# Shaping a small binder against ribosome-binding factor A

An isoleucine on a helix of ribosome-binding factor A, from an Acidimicrobiia bacterium, was the site's most distinctive residue, with side chains from two binder helices gathered around it. The binder was a helical miniprotein of 68 residues. All structures and binding outcomes here are predictions, with no experiment behind them.

Target: MARRRESRPSHYSRSARLGELLREILASELARLDDDRLELASVTGVETSVELSQATVYISALDDEAATVALEALGEHRLHLKQAVARSSAVRKVPDLVFALDPSITAGERIDRILRDLADEAEG

Starting binder: SFLELLRRAGKNPTAVNLVLIEMVAEDASLEDYEELREYVKKNFDKDNPIAKKLLRVVERYIRKKRAQ

Backbone model:
Amino acid sequence: MARRRESRPSHYSRSARLGELLREILASELARLDDDRLELASVTGVETSVELSQATVYISALDDEAATVALEALGEHRLHLKQAVARSSAVRKVPDLVFALDPSITAGERIDRILRDLADEAEG
Amino acid sequence: SFLELLRRAGKNPTAVNLVLIEMVAEDASLEDYEELREYVKKNFDKDNPIAKKLLRVVERYIRKKRAQ
């Protein structure tokens, strides 16, 4: 009758959890923006630095030209997006946001990445 | 197929948005867009901001396809 003990989160675990939280906040806020340049853009992942001072926000877009336009638009909205993150009670220190293209080759890979995060939550 | 991707996306609205992006990139059919519209209506709260945007964009592509 032995049960595995729940381990405490490590520093990397806190970084991963912040990334997941930021992805959800930013995806919702991106959807609220009425900006045609962002219409077919999606936040597919967020990686936070070890110090939790910077977050790289990965974006998927229709093609290379759409991606360039979307990244420019995100740069113009950076302060608004930081303010949206700041309003969350679960975020103590708002990281600097850096926007980058999702390196994934296929939509399936991007979908799987998002779904993997959900599967990990269901098991936890 | 897009239906398989939708099944994998489930009720995650960000994942469904990626399916929409893929449909646009692959020049999906009118029927594909109509199926996506009904999927979003069935599976998401109408007040969800990602779902609202999805419906707005899907309706635009449906109109484009009907005009072709």

That isoleucine was the target's Ile111. Each mutant was compared with the baseline, the best design up to that point. Swapped residues always belong to the binder.

## Leucine in place of Thr14, threonine in place of Leu18, methionine in place of Ile50, tyrosine in place of Lys53

Thr14 touched target Ile114, and Leu18 nestled among target Ser42, Thr44, Arg110, Ile111 and Ile114. Ile50 covered target Ala27, Ser28 and Ala31, while Lys53 met target Ala31, Leu38 and Glu39.

These swaps loosened predicted binding. Leu14 reached further, but Thr18 lost the target's strand, Met50 kept only Ala31, and Tyr53 left Glu39. Those losses probably outweighed the gains.

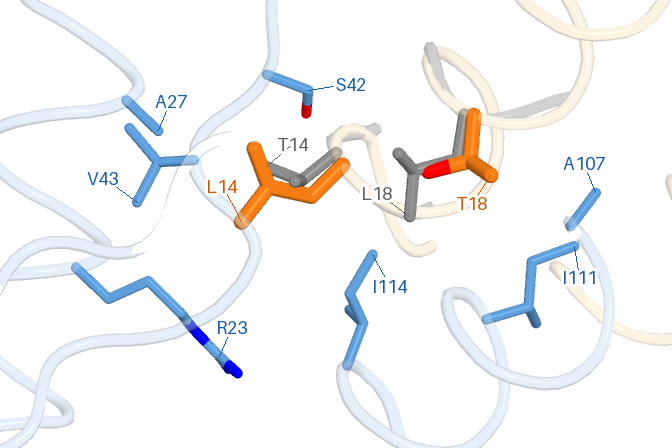
Leu18 to threonine and Thr14 to leucine near target Arg23, Ile111 and Ile114, with old side chains gray, new ones orange and target residues blue. The close-ups each come from a single predicted structure, whose polar contacts are dashed; a bond that most other predictions lack is treated as absent in the text.

## Histidine in place of Asn12, arginine in place of Ile21, alanine in place of Pro49, lysine in place of Arg60

Asn12 grazed target Ile114 and Leu118, Ile21 lay against target Leu40 and Ala41, and Pro49 against target Ser28 and Arg32. Arg60 formed a salt bridge with target Glu39.

Predicted binding declined sharply, and no reliable complex emerged. A long, charged Arg21 may have fitted poorly against the target's loop.

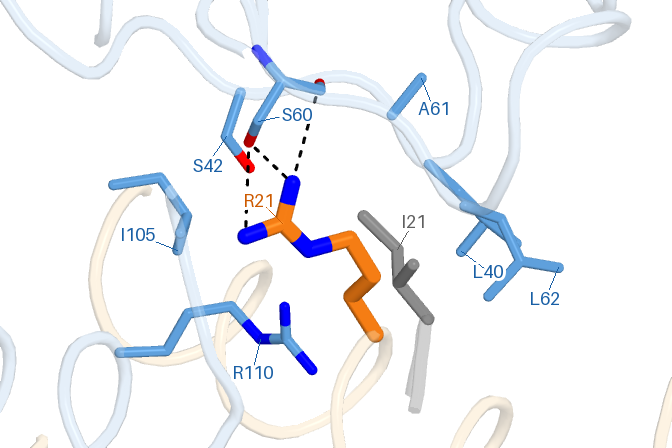
Ile21 to arginine near target Leu40, Ser60 and Arg110.

## Glycine in place of Ala9, tyrosine in place of Leu18, arginine in place of Glu22 and Tyr61

Leu18 was surrounded by target residues, and Glu22 touched target Ala107. Ala9 and Tyr61 only brushed target Leu115 and Leu40, respectively.

This mutant was expected to bind far less avidly and could not be placed with confidence. Tyrosine may have overfilled the space around position 18.

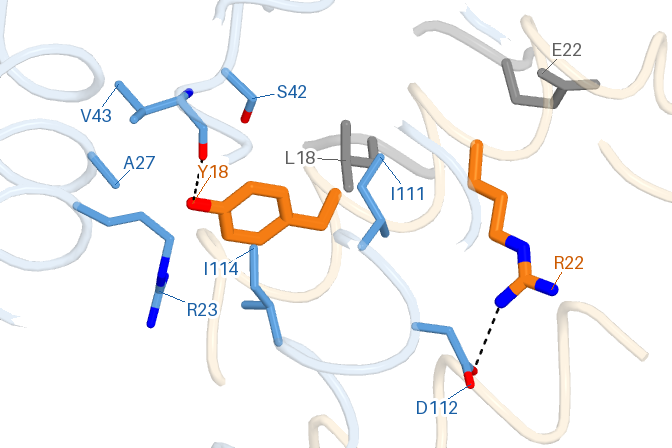
Leu18 to tyrosine and Glu22 to arginine, with target Ser42, Ile111 and Ile114.

## Isoleucine in place of Leu5, serine in place of Glu22, histidine in place of Tyr61

Leu5 rested on target Ile111, Glu22 on target Ala107, and Tyr61 skimmed target Leu40.

The model strongly disfavored this complex. Ile5 kept its contact, Ser22 made only glancing ones, and His61 made none that lasted. Such modest changes hardly explained so large a drop.

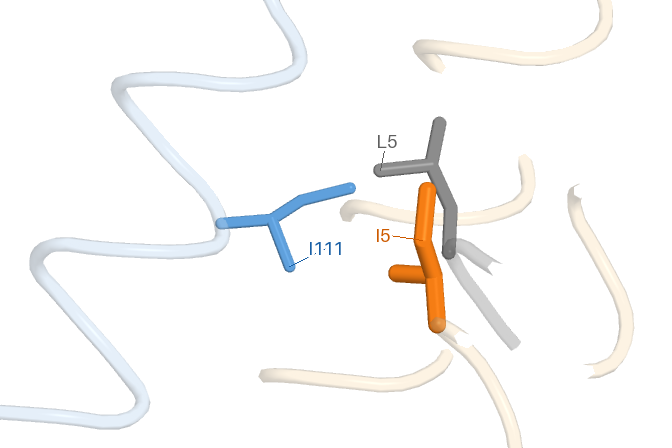
Leu5 to isoleucine beside target Ile111.

## Glutamine in place of Ile21, valine in place of Ile50, asparagine in place of Glu59

Ile21 met target Leu40 and Ala41, Ile50 spanned target Ala27, Ser28 and Ala31, and Glu59 had no steady partner.

Relative to the baseline, these swaps seemed to disfavor the modelled complex. Gln21 hydrogen-bonded to target Leu40 and Ser60, but Val50 retained only target Ala31. Lost packing may have contributed, although no swap was tested alone.

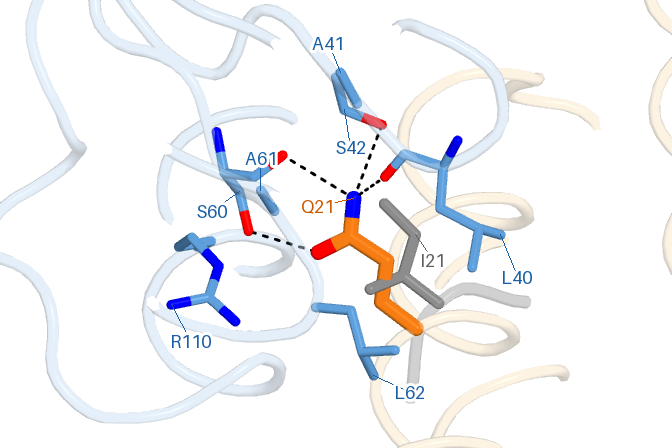
Ile21 to glutamine near target Leu40, Ala41 and Ser60.

## Arginine in place of Lys41, glutamate in place of Lys42

Both lysines sat on the binder's third helix, without lasting target contacts.

In a word, the prediction was neutral, and the baseline stayed. The new residues also lay outside the interface, which probably explains why a charge reversal was tolerated.

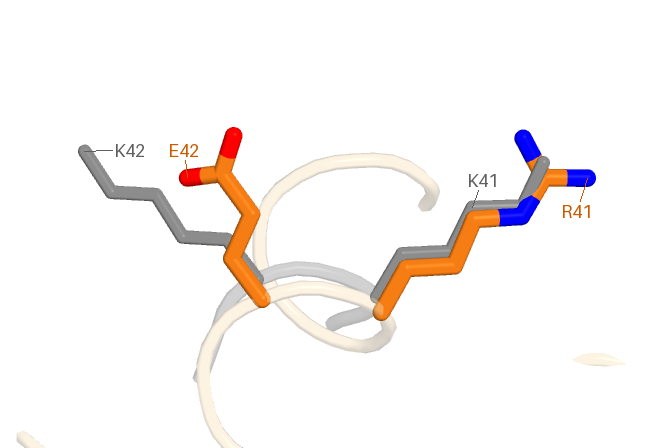
Lys41 to arginine and Lys42 to glutamate, with no target residue close enough to draw.

## Histidine in place of Arg8, phenylalanine in place of Leu18, aspartate in place of Pro49, methionine in place of Lys53

Arg8 formed a salt bridge with target Asp112, and Leu18 lay between the target's strand and helix. Pro49 touched target Ser28 and Arg32, and Lys53 hydrogen-bonded to target Leu38's backbone.

The swaps greatly loosened predicted binding, leaving no dependable arrangement. Removing positive charges near target Asp112 and Glu39 plausibly hurt, as might another bulky ring at 18.

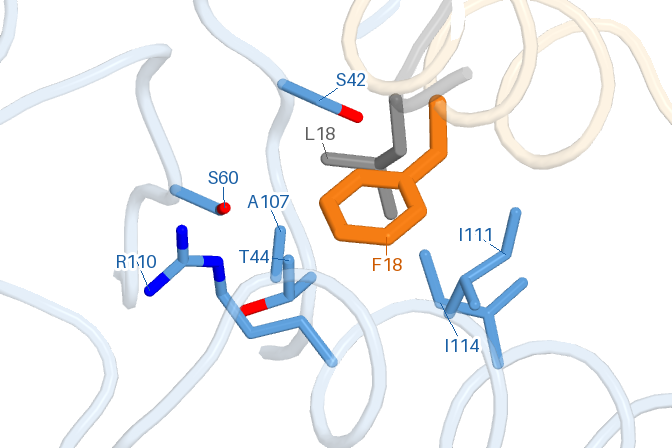
Leu18 to phenylalanine among target Ser42, Thr44, Arg110 and Ile111.

## Glutamine in place of Ile21, lysine in place of Ala25 and Arg60

Ile21 lay on target Leu40 and Ala41, Ala25 grazed target Leu62, and Arg60 paired with target Glu39.

Predicted binding improved, and this mutant became the baseline. Gln21 hydrogen-bonded to the backbone of target Leu40 and Ser60, and to Ser60's side chain. Lys25 leaned on target Leu62 despite the like charge of target Arg110 nearby, and Lys60 kept the salt bridge. Glutamine's amide probably suited the loop's exposed backbone, though its earlier appearance showed it guaranteed no gain.

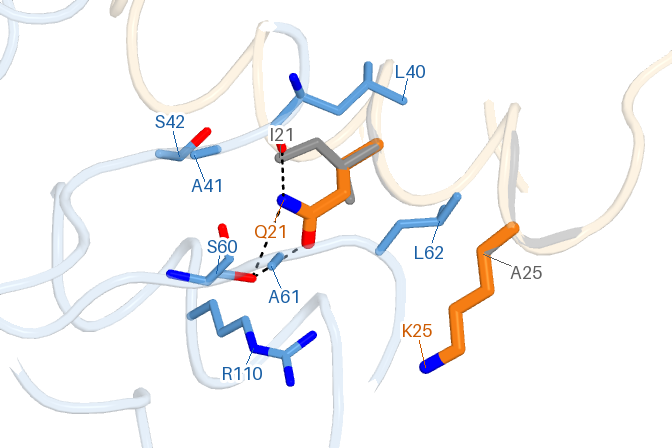
Ile21 to glutamine and Ala25 to lysine near target Leu40, Ser60, Leu62 and Arg110.

## Glycine in place of Ala15, leucine in place of Glu22 and Ile50

Ala15 brushed target Ile111, Ile114 and Leu115, Glu22 met target Ala107, and Ile50 covered target Ala27, Ser28 and Ala31.

The mutant was predicted to bind much less avidly, with no trustworthy structure for the complex. Glycine's flexibility may have destabilized the binder's second helix.

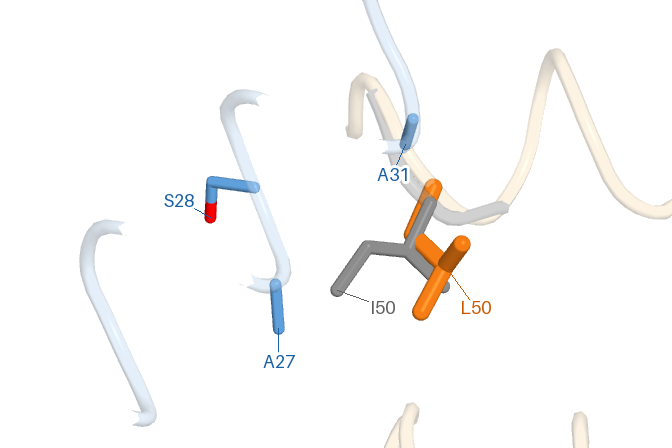
Ile50 to leucine, overlaid on the baseline's pose, beside target Ala27, Ser28 and Ala31.

## Lysine in place of Asn12, aspartate in place of Glu22, alanine in place of Pro49

Asn12 now rested on target Leu115. Glu22 touched target Ala107, and Pro49 target Ser28 and Arg32.

These swaps disfavored the computed complex. Asp22 kept its contact, but Ala49 lost target Ser28, and Lys12 came near target Arg23, where repulsion may have counted against it.

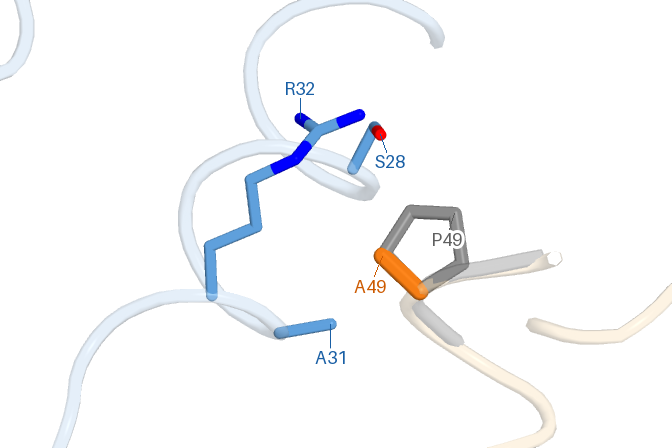
Pro49 to alanine beside target Ser28, Ala31 and Arg32.

## Asparagine in place of Thr14, isoleucine in place of Tyr61

Thr14 lightly touched target Ala27, Val43 and Ile114, and Tyr61 skimmed target Leu40.

Against the baseline, modelled complex formation seemed strongly disfavored. Asn14 still grazed the target, while Ile61 lost touch. The contacts explained little, but every mutant lacking Tyr61 had fared very poorly, hinting at a structural role.

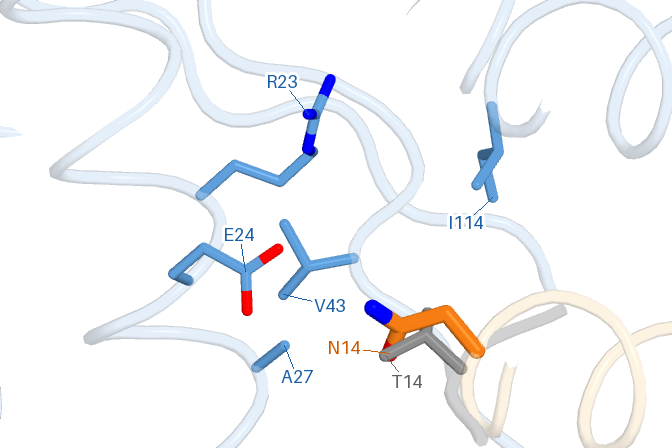
Thr14 to asparagine near target Ala27, Val43 and Ile114.

## Isoleucine in place of Leu5 and Val57, arginine in place of Lys25, valine in place of Ile50

Leu5 met target Ile111, Val57 target Glu39, and Lys25 target Leu62. Ile50 spanned target Ala27, Ser28 and Ala31.

The predicted verdict was worse. Arg25 hydrogen-bonded to the target's loop backbone but pressed against its positive Arg110. Ile57 added target Leu40, yet Val50 kept only target Ala31, and binder Asn17 and Leu18 lost target Ser42. Repulsion and lost contacts probably offset the additions.

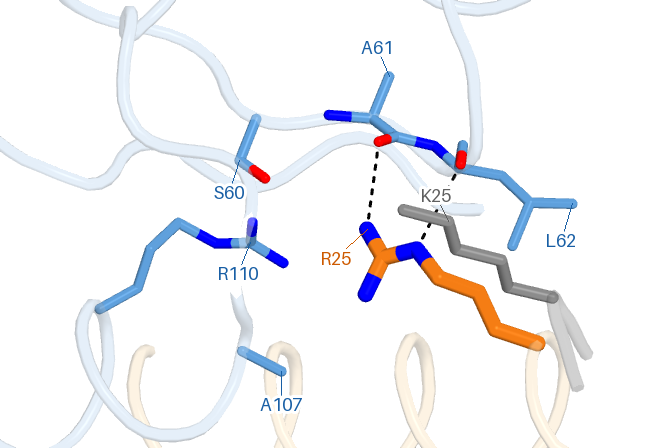
Lys25 to arginine near target Ala61, Leu62 and Arg110.

## Phenylalanine in place of Asn17, alanine in place of Pro49, valine in place of Ile50, isoleucine in place of Lys64

Asn17 hydrogen-bonded to target Ser42. Pro49 and Ile50 lay along the target helix bearing Ala27, Ser28 and Arg32, while Lys64 had no steady partner.

The swaps tightened predicted binding and were carried forward. Phe17 settled on target Leu40 and Ser42, Ala49 kept proline's contacts, Val50 touched target Ala27, and Ile64 stayed clear. Binder Tyr61 also closed onto target Leu40. Because Ala49 and Val50 had appeared in weaker mutants, nonpolar packing by Phe17 was a plausible, though unisolated, cause.

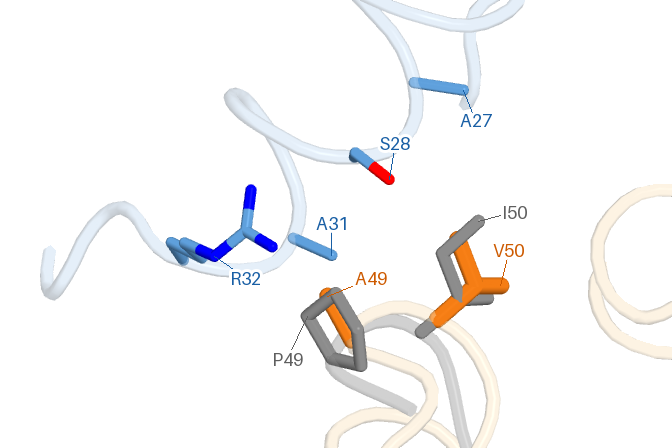
Pro49 to alanine and Ile50 to valine beside target Ala27, Ser28, Ala31 and Arg32.

## Arginine in place of Ala15, leucine in place of Ala49

Ala15 sat against target Ile111, and Ala49 against target Ser28 and Arg32.

Predicted binding declined steeply. Leu49 kept the same partners, but Arg15 reached instead to target Leu115 and Leu118, and binder Arg8 lost its salt bridge with target Asp112. Arginine may have been too large to let the helices sit closely.

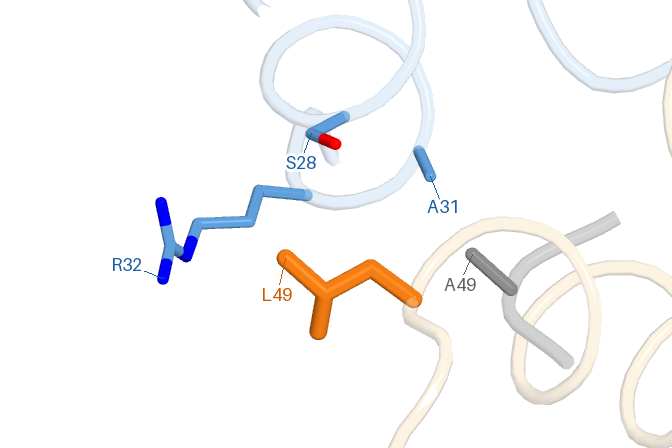
Ala49 to leucine beside target Ser28, Ala31 and Arg32.

## Histidine in place of Asn12, arginine in place of Lys41

Asn12, in a binder loop, touched target Leu115, while Lys41 lay outside the interface.

This mutant was expected to bind more avidly and became the baseline. His12 covered target Ile114 and Leu115, binder Ala9 gained target Ile111, and binder Thr14 hydrogen-bonded to target Arg23. Arg41 made no steady contact, so histidine's ring was the likelier contributor, although it had not rescued an earlier mutant.

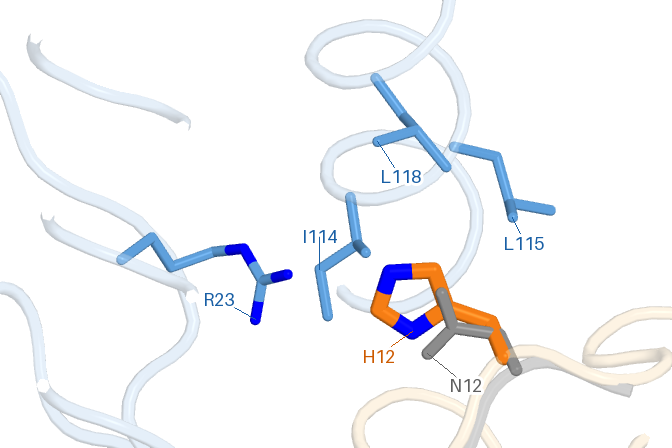
Asn12 to histidine near target Arg23, Ile114, Leu115 and Leu118.

## Phenylalanine in place of Leu36, alanine in place of Glu38

Both residues sat on the binder's third helix, without steady target contacts.

The swaps disfavored the predicted complex and were dropped. Neither new residue engaged the target, yet binder Ala9 lost target Ile111 and Val50 lost target Ala27. Altered packing within the binder may have shifted its helices.

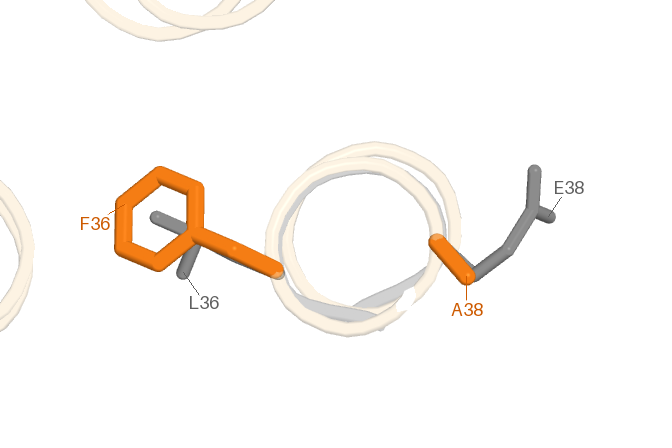
Leu36 to phenylalanine and Glu38 to alanine, with no target residue close enough to draw.

## The best design

The best design carried His12, Phe17, Gln21, Lys25, Arg41, Ala49, Val50, Lys60 and Ile64. It was predicted to bind far better than the starting binder, through a confidently modelled interface.

Final binder: SFLELLRRAGKHPTAVFLVLQEMVKEDASLEDYEELREYVRKNFDKDNAVAKKLLRVVEKYIRIKRAQ

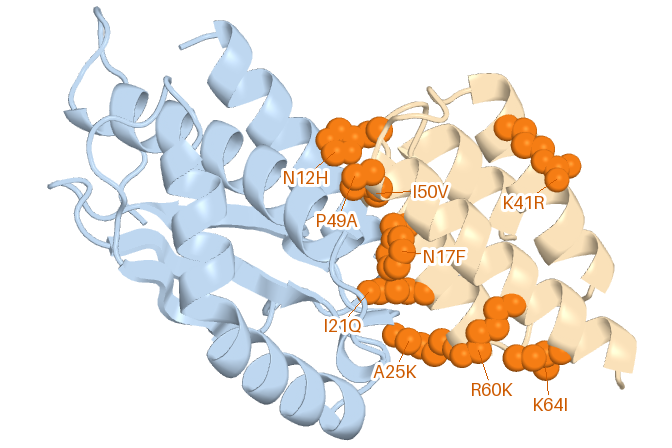
The final complex, with the target pale blue, the binder pale orange and side chains changed from the start as orange spheres.

## What this target wants

Most of the evidence came from grouped swaps, so individual preferences remain inferences. Along the target helix bearing Ile111, the predictions favor close nonpolar packing: binder alanines at 9 and 15, leucine at 18 and histidine at 12, with Arg8 pairing with target Asp112.

Around target Leu40, Ser60 and Leu62, they favor binder Phe17, Val24, Lys25 and Tyr61 for packing, and Gln21 for hydrogen bonds. Binder Lys53 and Lys60 suit the acidic target Glu39, while compact residues at 49 and 50 suffice beside target Ala27 and Ser28.

The predictions argue against aromatic rings or threonine at binder position 18, glycine or arginine at 15, arginine at 21 or 25, and lysine at 12. They also counsel against replacing binder Glu22 or Tyr61, or assuming that positions outside the interface are free to change.